# Editing a nanobody against a YolD-like family protein from Niallia

Target sequence: MRSLELDEDKWNDIDVLIHEAMEYNQLLKYSLYNNGYINTLIGRTVYIDYLNNQLRIQDEKDYIHYVSFRKLVDVERA

Starting nanobody, numbered sequentially along its chain: QVQLVESGGGLVQAGGSLRLSCAVSGRILPIQGVGWFRQAPGKEREFVATIRVDDGILLYADSVKGRFTISRDTAKNMVFLQMNSLKIEDTALYYCAVARRKSGVSLYSPSDYKYWGQGTQVTVSS

Co-folded model of the target and the binder:
């Protein structure tokens, strides 16, 4: 199972989508790997913590989720 | 592109201090290390200090241990190099650099680092 290392092309796609959505304050759908399961989080990236490999994602109830890059499987328009 | 912008360089007398800053932004990629290298005229880039991101371990070249301190402010995506007790041989162009996450990197070699800033000049006079 190679769920923890997305290839460079996938990171390029995710990078563009997150930056676009941050610019326009748009919601995204984040697919997250947790202990063998894929969970979905709907929210917006409010901060990119480059130095900890982490996103801060605010959901629709205004809760902030701290999401490690290694848990991120996919990002799509919501 | 991962963007790295250094600042804080300048002219300082031997025994003096400087603090360098590096702002990290741009492309979202997992990183393994972020740190500082330097290059004096006619010499190859040499390792100065790095932060290993996963565990926060600080790595230093023997020539700077006890004099230089690397640190980070993750709330601002900033990396710092505090340089104390500067010597004439510390004169160099100082680069901030980022190594992508991958297996087998030691973080001591310039070849471990894919992204580089343009550098900030540190000149130490007698």
């Amino acid at each position: 199972m190679r769920s923890l290392e997305l290839d460079e092309d996938k990171w390029n796609d995710i990078d563009v989508l997150i930056h676009e959505a941050m610019e326009y304050n748009q919601l995204l759908k984040y697919s997250l790997y947790n202990n063998g399961y894929i969970n979905t989080l709907i929210g917006r990236t409010v901060y990119i913590d480059y130095l900890n490999n982490q996103l801060r994602i605010q959901d629709e109830k205004d809760y902030i989720h701290y999401v490690s890059f290694r848990k991120l499987v996919d990002v799509e328009r919501a | 592109q991962v963007q790295l912008v250094e600042s804080g360089g300048g002219l300082v007398q031997a025994g003096g201090s400087l603090r360098l800053s590096c702002a990290v932004s741009g492309r979202i990629l997992p990183i393994q290390g972020v740190g500082w290298f330097r290059q004096a005229p006619g010499k190859e880039r040499e390792f100065v200090a790095t932060i290993r991101v996963d565990d926060g371990i600080l790595l230093y070249a023997d020539s700077v241990k006890g004099r230089f301190t690397i640190s980070r402010d993750t709330a601002k995506n900033m990396v710092f190099l505090q340089m104390n007790s500067l010597k004439i041989e510390d004169t160099a162009l100082y680069y901030c650099a980022v190594a992508r996450r991958k297996s087998g990197v030691s973080l001591y070699s310039p070849s471990d680092y894919k992204y580089w800033g343009q550098g900030t000049q540190v000149t130490v006079s007698s």

All structures and binding changes here come from computation, not from laboratory measurement.

## Mutant 1: I31P

The binder's I31, in CDR1, makes a backbone hydrogen bond to target N53. The predicted interface with I31P is far worse than that of the starting design. The mutant has no reliable pose. Proline lacks an amide hydrogen and restricts the backbone, and either feature could disrupt this part of the loop.

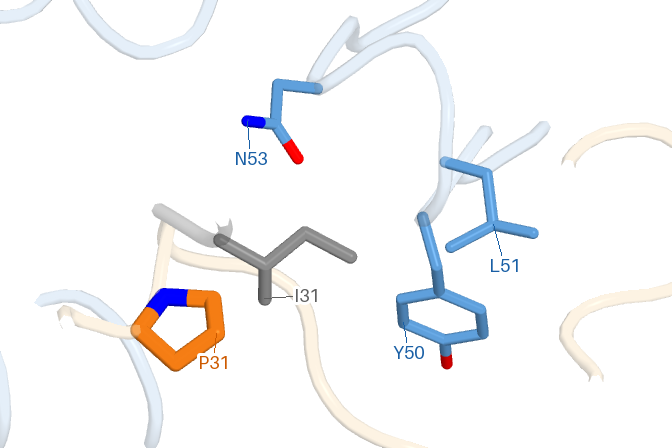
I31P near target Y50, L51 and N53, with the old side chain gray, the new one orange and target residues blue. The close-ups each come from a single predicted structure, whose polar contacts are dashed; the text follows the consensus of the predictions, so the two can differ.

## Mutant 2: Q32D

Q32, also in CDR1, has no consistent contact with the target. Introducing Q32D is predicted to leave binding about the same. The aspartate forms a salt bridge with target R70, which the binder's P30 and I31 now touch too. The charges are complementary, yet bring no clear gain here, and the starting design stays.

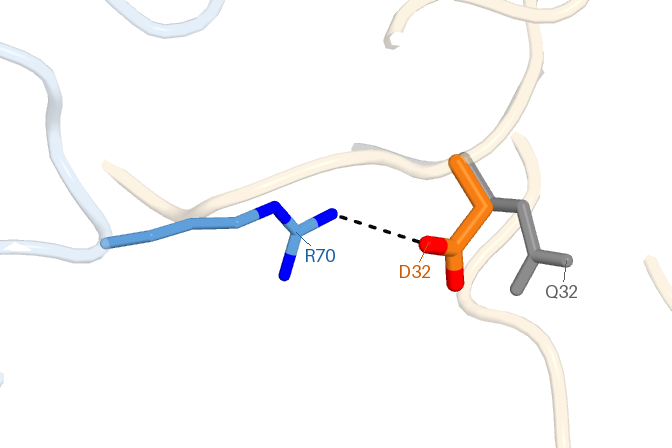
Q32D beside target R70.

## Mutant 3: G26Y

The backbone of CDR1 residue G26 hydrogen-bonds to target H19 and Y50. With G26Y included, the binder is expected to track the starting design closely. The tyrosine packs against target Y50 and keeps that hydrogen bond, but the bond to H19 goes, as does the binder's V24 contact with Y50. Gains and losses may cancel, and the edit is not kept.

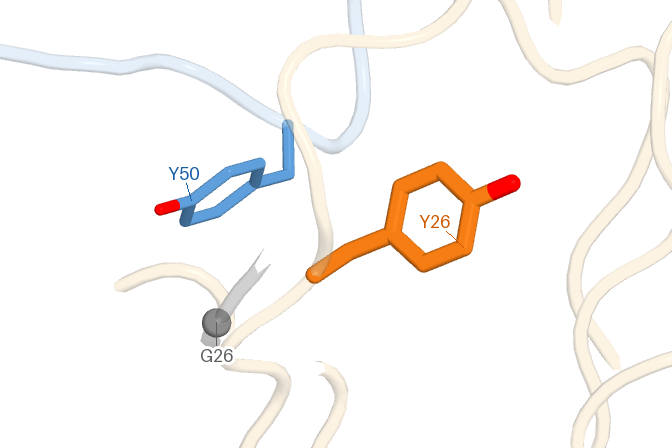
G26Y beside target Y50, with the old binder superimposed on the new pose.

## Mutant 4: G26Q and V34I

This mutant replaces G26 again, along with V34, a CDR1 residue that only grazes target L51. Its predicted interface is worse than that of the starting design. Q26 keeps both backbone bonds and lies against target H19 and Y50, while I34 packs against L51. However, the binder's R27 loses its salt bridge to target E8, which may outweigh the added packing.

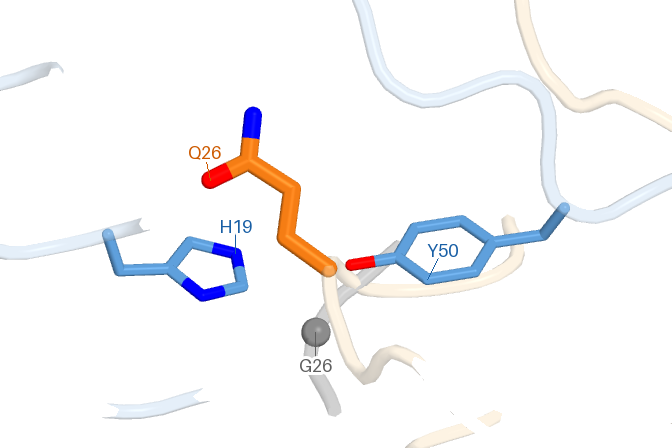
G26Q beside target H19 and Y50.

## Mutant 5: G26Y and L29I

G26Y returns with an edit to L29, a CDR1 residue resting on target W11. Introducing the pair is predicted to raise binding, and this becomes the best design so far. I29 still meets target W11, Y26 packs against Y50, and the binder's P30 reaches target R70, although its K114 loses a salt bridge to E8. Since G26Y alone was neutral, L29I probably matters, alone or in partnership with it.

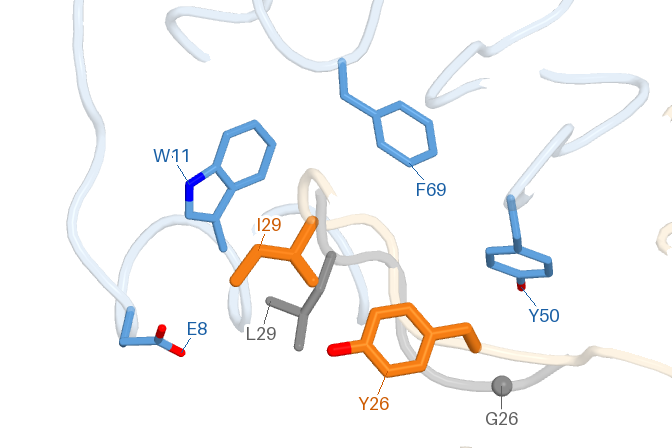
L29I and G26Y with target E8, W11, Y50 and F69.

## Mutant 6: I28L and I29L

CDR1 residue I28 sits among target D15, I18, H19, I48, L55 and F69, and its neighbor I29 touches target W11. With leucine at both positions, the binder is expected to fall far short of the best design so far. L28 trades target H19 for W11, L29 stays on W11, and P30 leaves target R70. Leucine branches farther from the backbone than isoleucine, so shape may be the problem at either position.

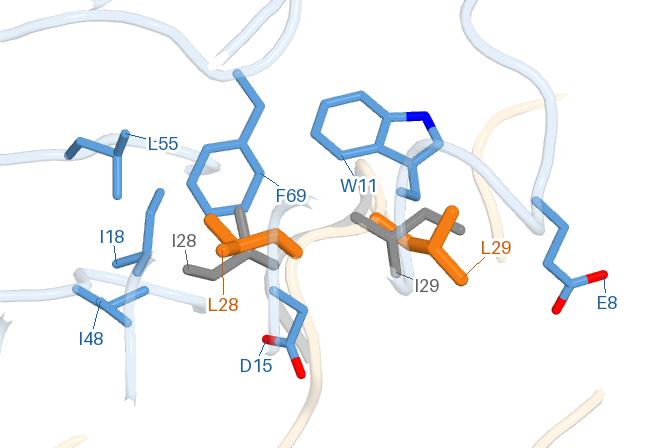
I28L and I29L with target E8, W11, D15, I18, I48, L55 and F69.

## Mutant 7: Y26D and I31V

The binder's Y26 lies against target Y50, and I31 bonds through its backbone to target N53. The modelled interface with Y26D and I31V is far worse than that of the best design so far. Both new residues keep these contacts, so the cause is unclear. Aspartate may be a poor partner for an aromatic ring, but the two edits cannot be separated.

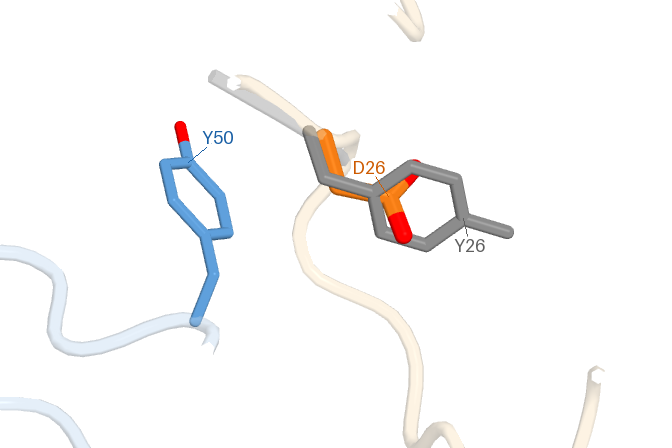
Y26D beside target Y50.

## Mutant 8: R27Q and I31V

Here I31V accompanies an edit to R27, the CDR1 residue that forms a salt bridge with target E8. Introducing both is predicted to lower binding. Q27 rests against target D15 instead, V31 keeps its backbone bond, and the binder's K114 regains E8. Removing a positive charge beside this acidic helix is a plausible cost, though I31V may contribute.

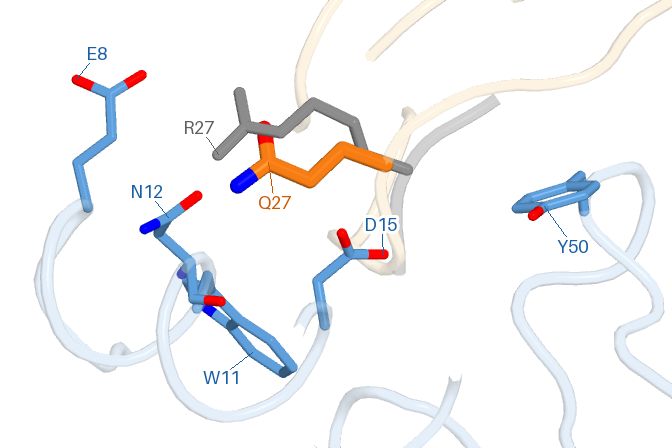
R27Q with target E8, W11, N12, D15 and Y50.

## Mutant 9: V34Y and D54W

The binder's V34 now packs against target L51, while D54, in CDR2, only brushes target N53 and R70. Carrying V34Y and D54W, the binder is expected to trail the best design so far by a wide margin. No dependable pose emerges. Either large aromatic side chain may be too bulky for its place.

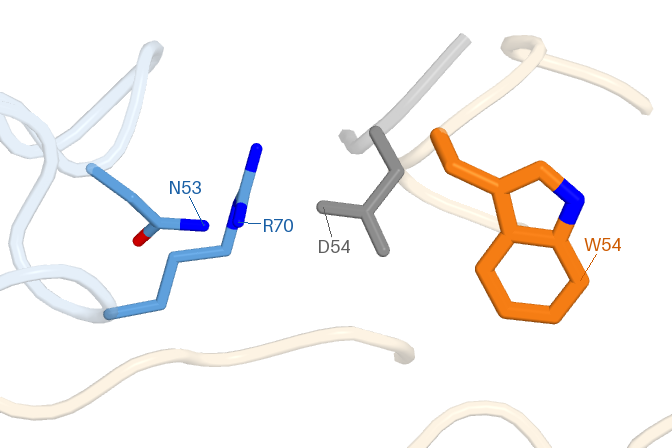
D54W near target N53 and R70.

## Mutant 10: R27N and V34R

These edits replace the binder's R27, paired with target E8, and V34, which touches target L51. The predicted interface is far worse than that of the best design so far. N27 hydrogen-bonds to target N12 but gives up the salt bridge. R34 bonds to the backbone of target Y50 and L51, while the binder's framework R72 loses its hold on L51. The new arginine may displace the existing one.

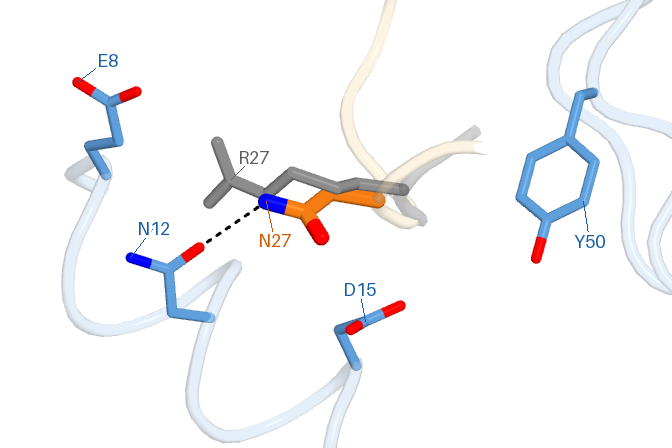
R27N with target E8, N12, D15 and Y50.

## Mutant 11: I28Y

The binder's I28 occupies the largely hydrophobic pocket formed by target I18, I48, L55 and F69. Introducing I28Y is predicted to lower binding sharply, and the mutant cannot be placed with confidence. The pocket probably lacks room for a ring with a polar tip.

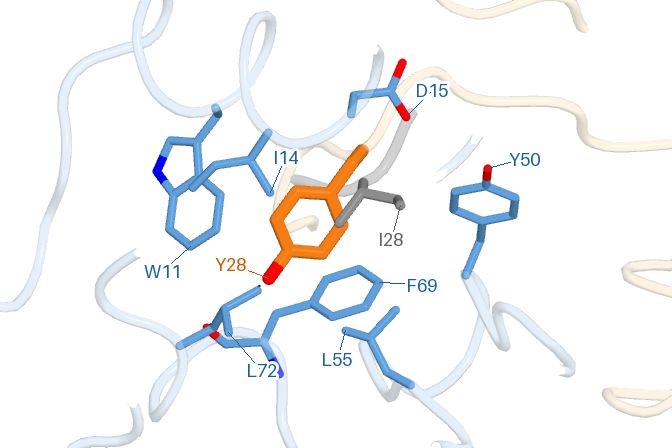
I28Y with target W11, I14, D15, Y50, L55, F69 and L72.

## Mutant 12: P30E

P30, in CDR1, packs against target W11, F69 and R70. With P30E, the binder is expected to greatly underperform the best design so far. The glutamate forms a salt bridge with target R70 but leaves both aromatic residues, and the binder's I29 loses W11 too. A charge pair apparently cannot replace proline's nonpolar packing and its restraint on the loop.

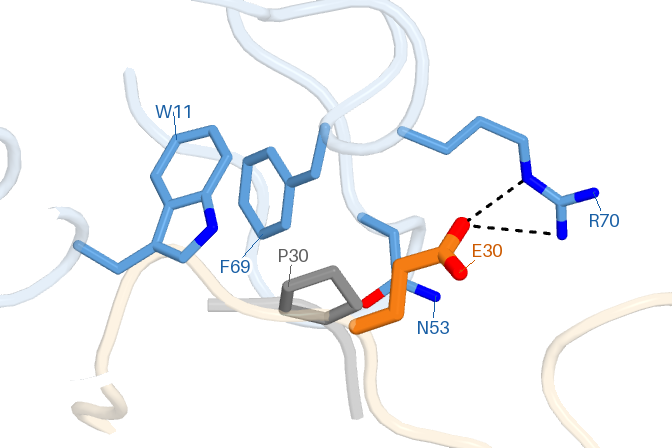
P30E with target W11, N53, F69 and R70.

## Mutant 13: R27K and I28W

This mutant changes the binder's R27, the partner of target E8, and the pocket residue I28. Its predicted interface is far worse than that of the best design so far, with no trustworthy pose. Lysine preserves the charge, so tryptophan's bulk is the likelier cause, as I28Y also suggests.

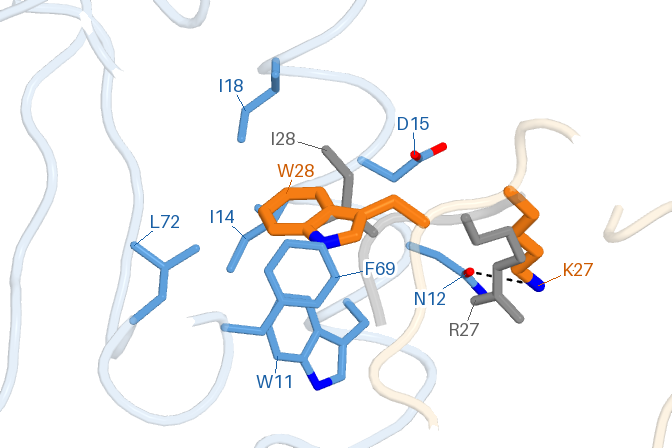
I28W and R27K with target W11, N12, I14, D15, I18, F69 and L72.

## Mutant 14: Q32D

The binder's Q32 still has no steady target contact, but now shares its loop with Y26 and I29. Introducing Q32D here is predicted to raise binding, giving a new best design so far. D32 again pairs with target R70, and the binder's D54 gains a hydrogen bond to target N53. The edit was neutral earlier, so its value seems to depend on the surrounding loop.

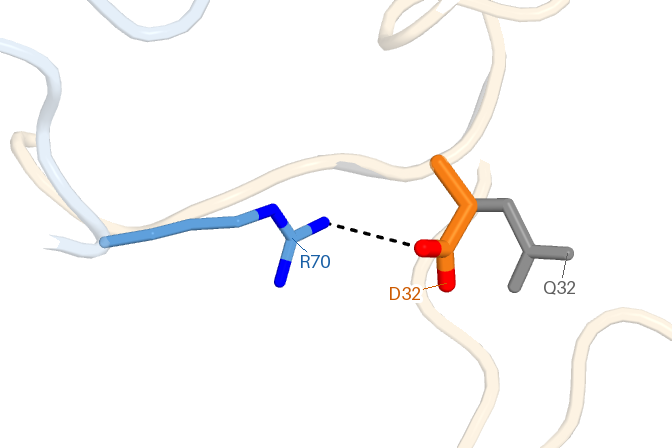
Q32D with target R70.

## Mutant 15: I29L

I29L restores the binder's original residue against target W11. With this edit, the binder is expected to rank far below the best design so far. Leucine still touches W11, so the contacts do not explain the drop. This single change does show that isoleucine matters, perhaps because branching next to the backbone steadies the loop.

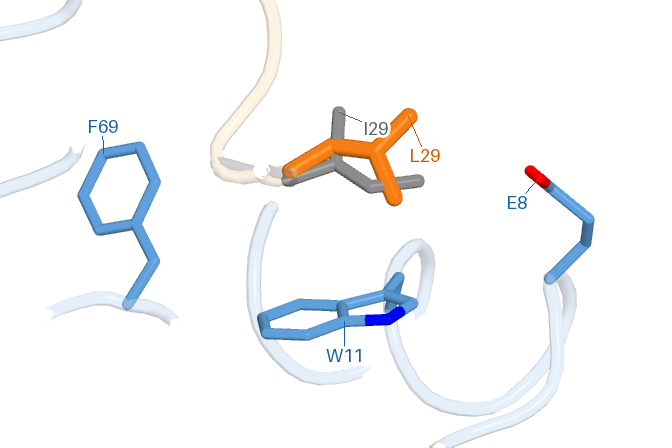
I29L with target E8, W11 and F69.

## Mutant 16: I29W

The binder's I29, resting on target W11, now becomes tryptophan. The modelled interface is far worse than that of the best design so far. W29 touches target W11 and E8, while the binder's R27 and R100 both lose their salt bridges to E8. The large ring may crowd them out.

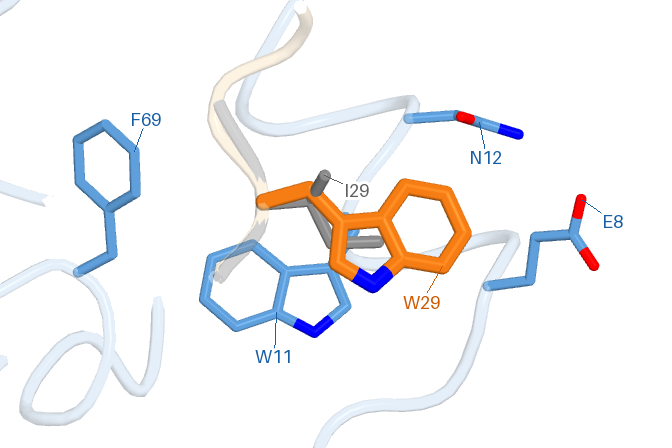
I29W with target E8, W11, N12 and F69.

## Mutant 17: I28L and I29Y

Both binder isoleucines change again, I28 in the pocket and I29 on target W11. Introducing the pair is predicted to lower binding greatly. L28 gains target W11 but loses H19 and I48, and Y29 stays on W11. Either edit could be responsible, though every replacement of I29 has fared poorly.

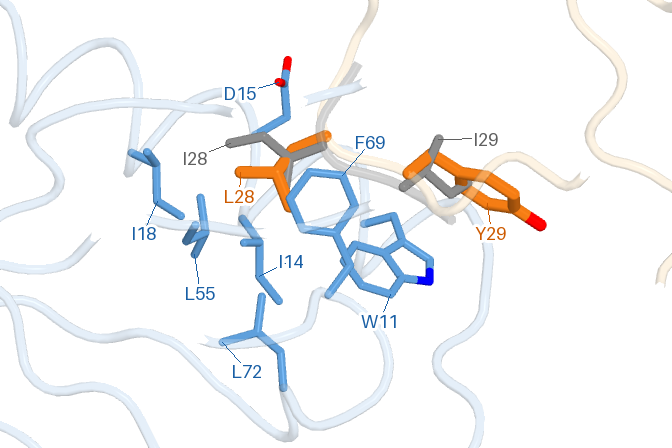
I28L and I29Y with target W11, I14, D15, I18, L55, F69 and L72.

## Mutant 18: I28V and R100Q

The binder's I28 fills the pocket, and R100, in CDR3, forms a salt bridge with target E8. With I28V and R100Q, the binder is expected to outbind the best design so far, and both edits are carried forward. V28 keeps the backbone bond to target D15 and all the packing except that with H19. Q100 hydrogen-bonds to E8. Valine retains isoleucine's branching and may fit more easily, but neither edit is tested alone.

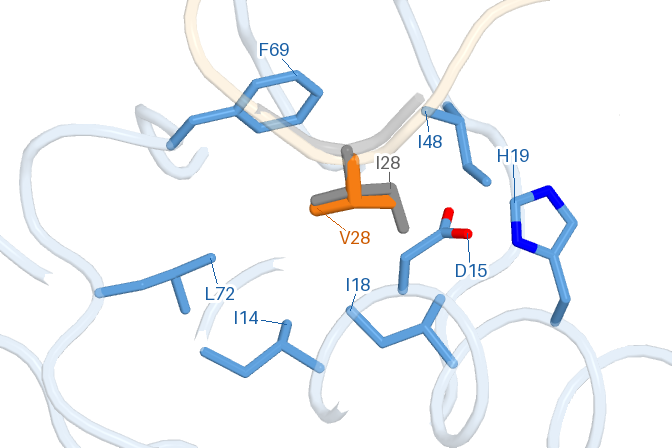
I28V with target I14, D15, I18, H19, I48, F69 and L72.

## Mutant 19: I31F and D54S

The binder's I31 bonds to target N53, and D54 now has both a hydrogen bond to N53 and a salt bridge to target R70. The predicted interface with I31F and D54S is far worse than that of the best design so far. F31 keeps its backbone bond and packs against target Y50 and L51, but the binder's V34 loses L51, and S54 makes no lasting contact. Crowding, the lost charge or both may be responsible.

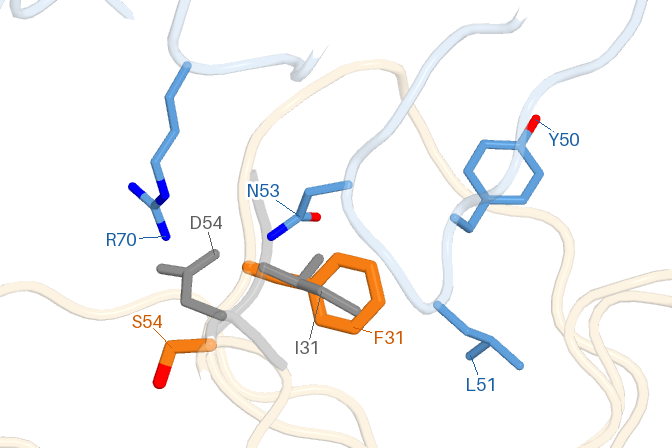
I31F and D54S with target Y50, L51, N53 and R70.

## The final design

The overall best is mutant 18, which carries G26Y, I28V, L29I, Q32D and R100Q. It has a confidently modelled interface and is predicted to bind far better than the starting design.

Final sequence: QVQLVESGGGLVQAGGSLRLSCAVSYRVIPIDGVGWFRQAPGKEREFVATIRVDDGILLYADSVKGRFTISRDTAKNMVFLQMNSLKIEDTALYYCAVAQRKSGVSLYSPSDYKYWGQGTQVTVSS

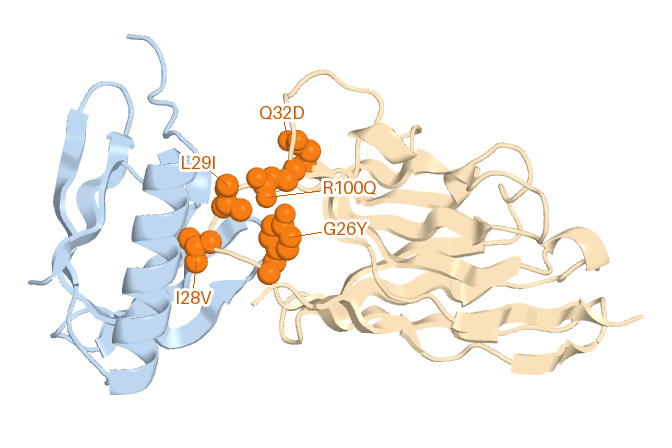
The whole final complex, with the target pale blue, the binder pale orange and side chains that differ from the start as orange spheres.

## What this target wants from a binder

The predictions favor a CDR1 with a compact nonpolar center: valine or isoleucine at binder position 28 in the pocket of target I18, I48, L55 and F69, isoleucine at 29 against W11, and proline at 30 against W11 and F69. Aromatic residues at 28 or 29, leucine at 29, glutamate at 30 and proline at 31 are best avoided.

Around this center, they favor complementary charges, with binder R27 facing target E8 and binder D32 and D54 facing target R70. Binder position 100 can be neutral, at least alongside V28.

Target Y50 and L51 form a second patch, met by binder Y26, V34 and framework residues V24, R72, T74, N77 and V79, with backbone bonds to nearby target Y47. The predictions favor keeping V34 small and I31 unchanged, although most evidence at these two positions comes from paired edits. Throughout, they favor side chains that fit without displacing their neighbors over those that simply add contacts.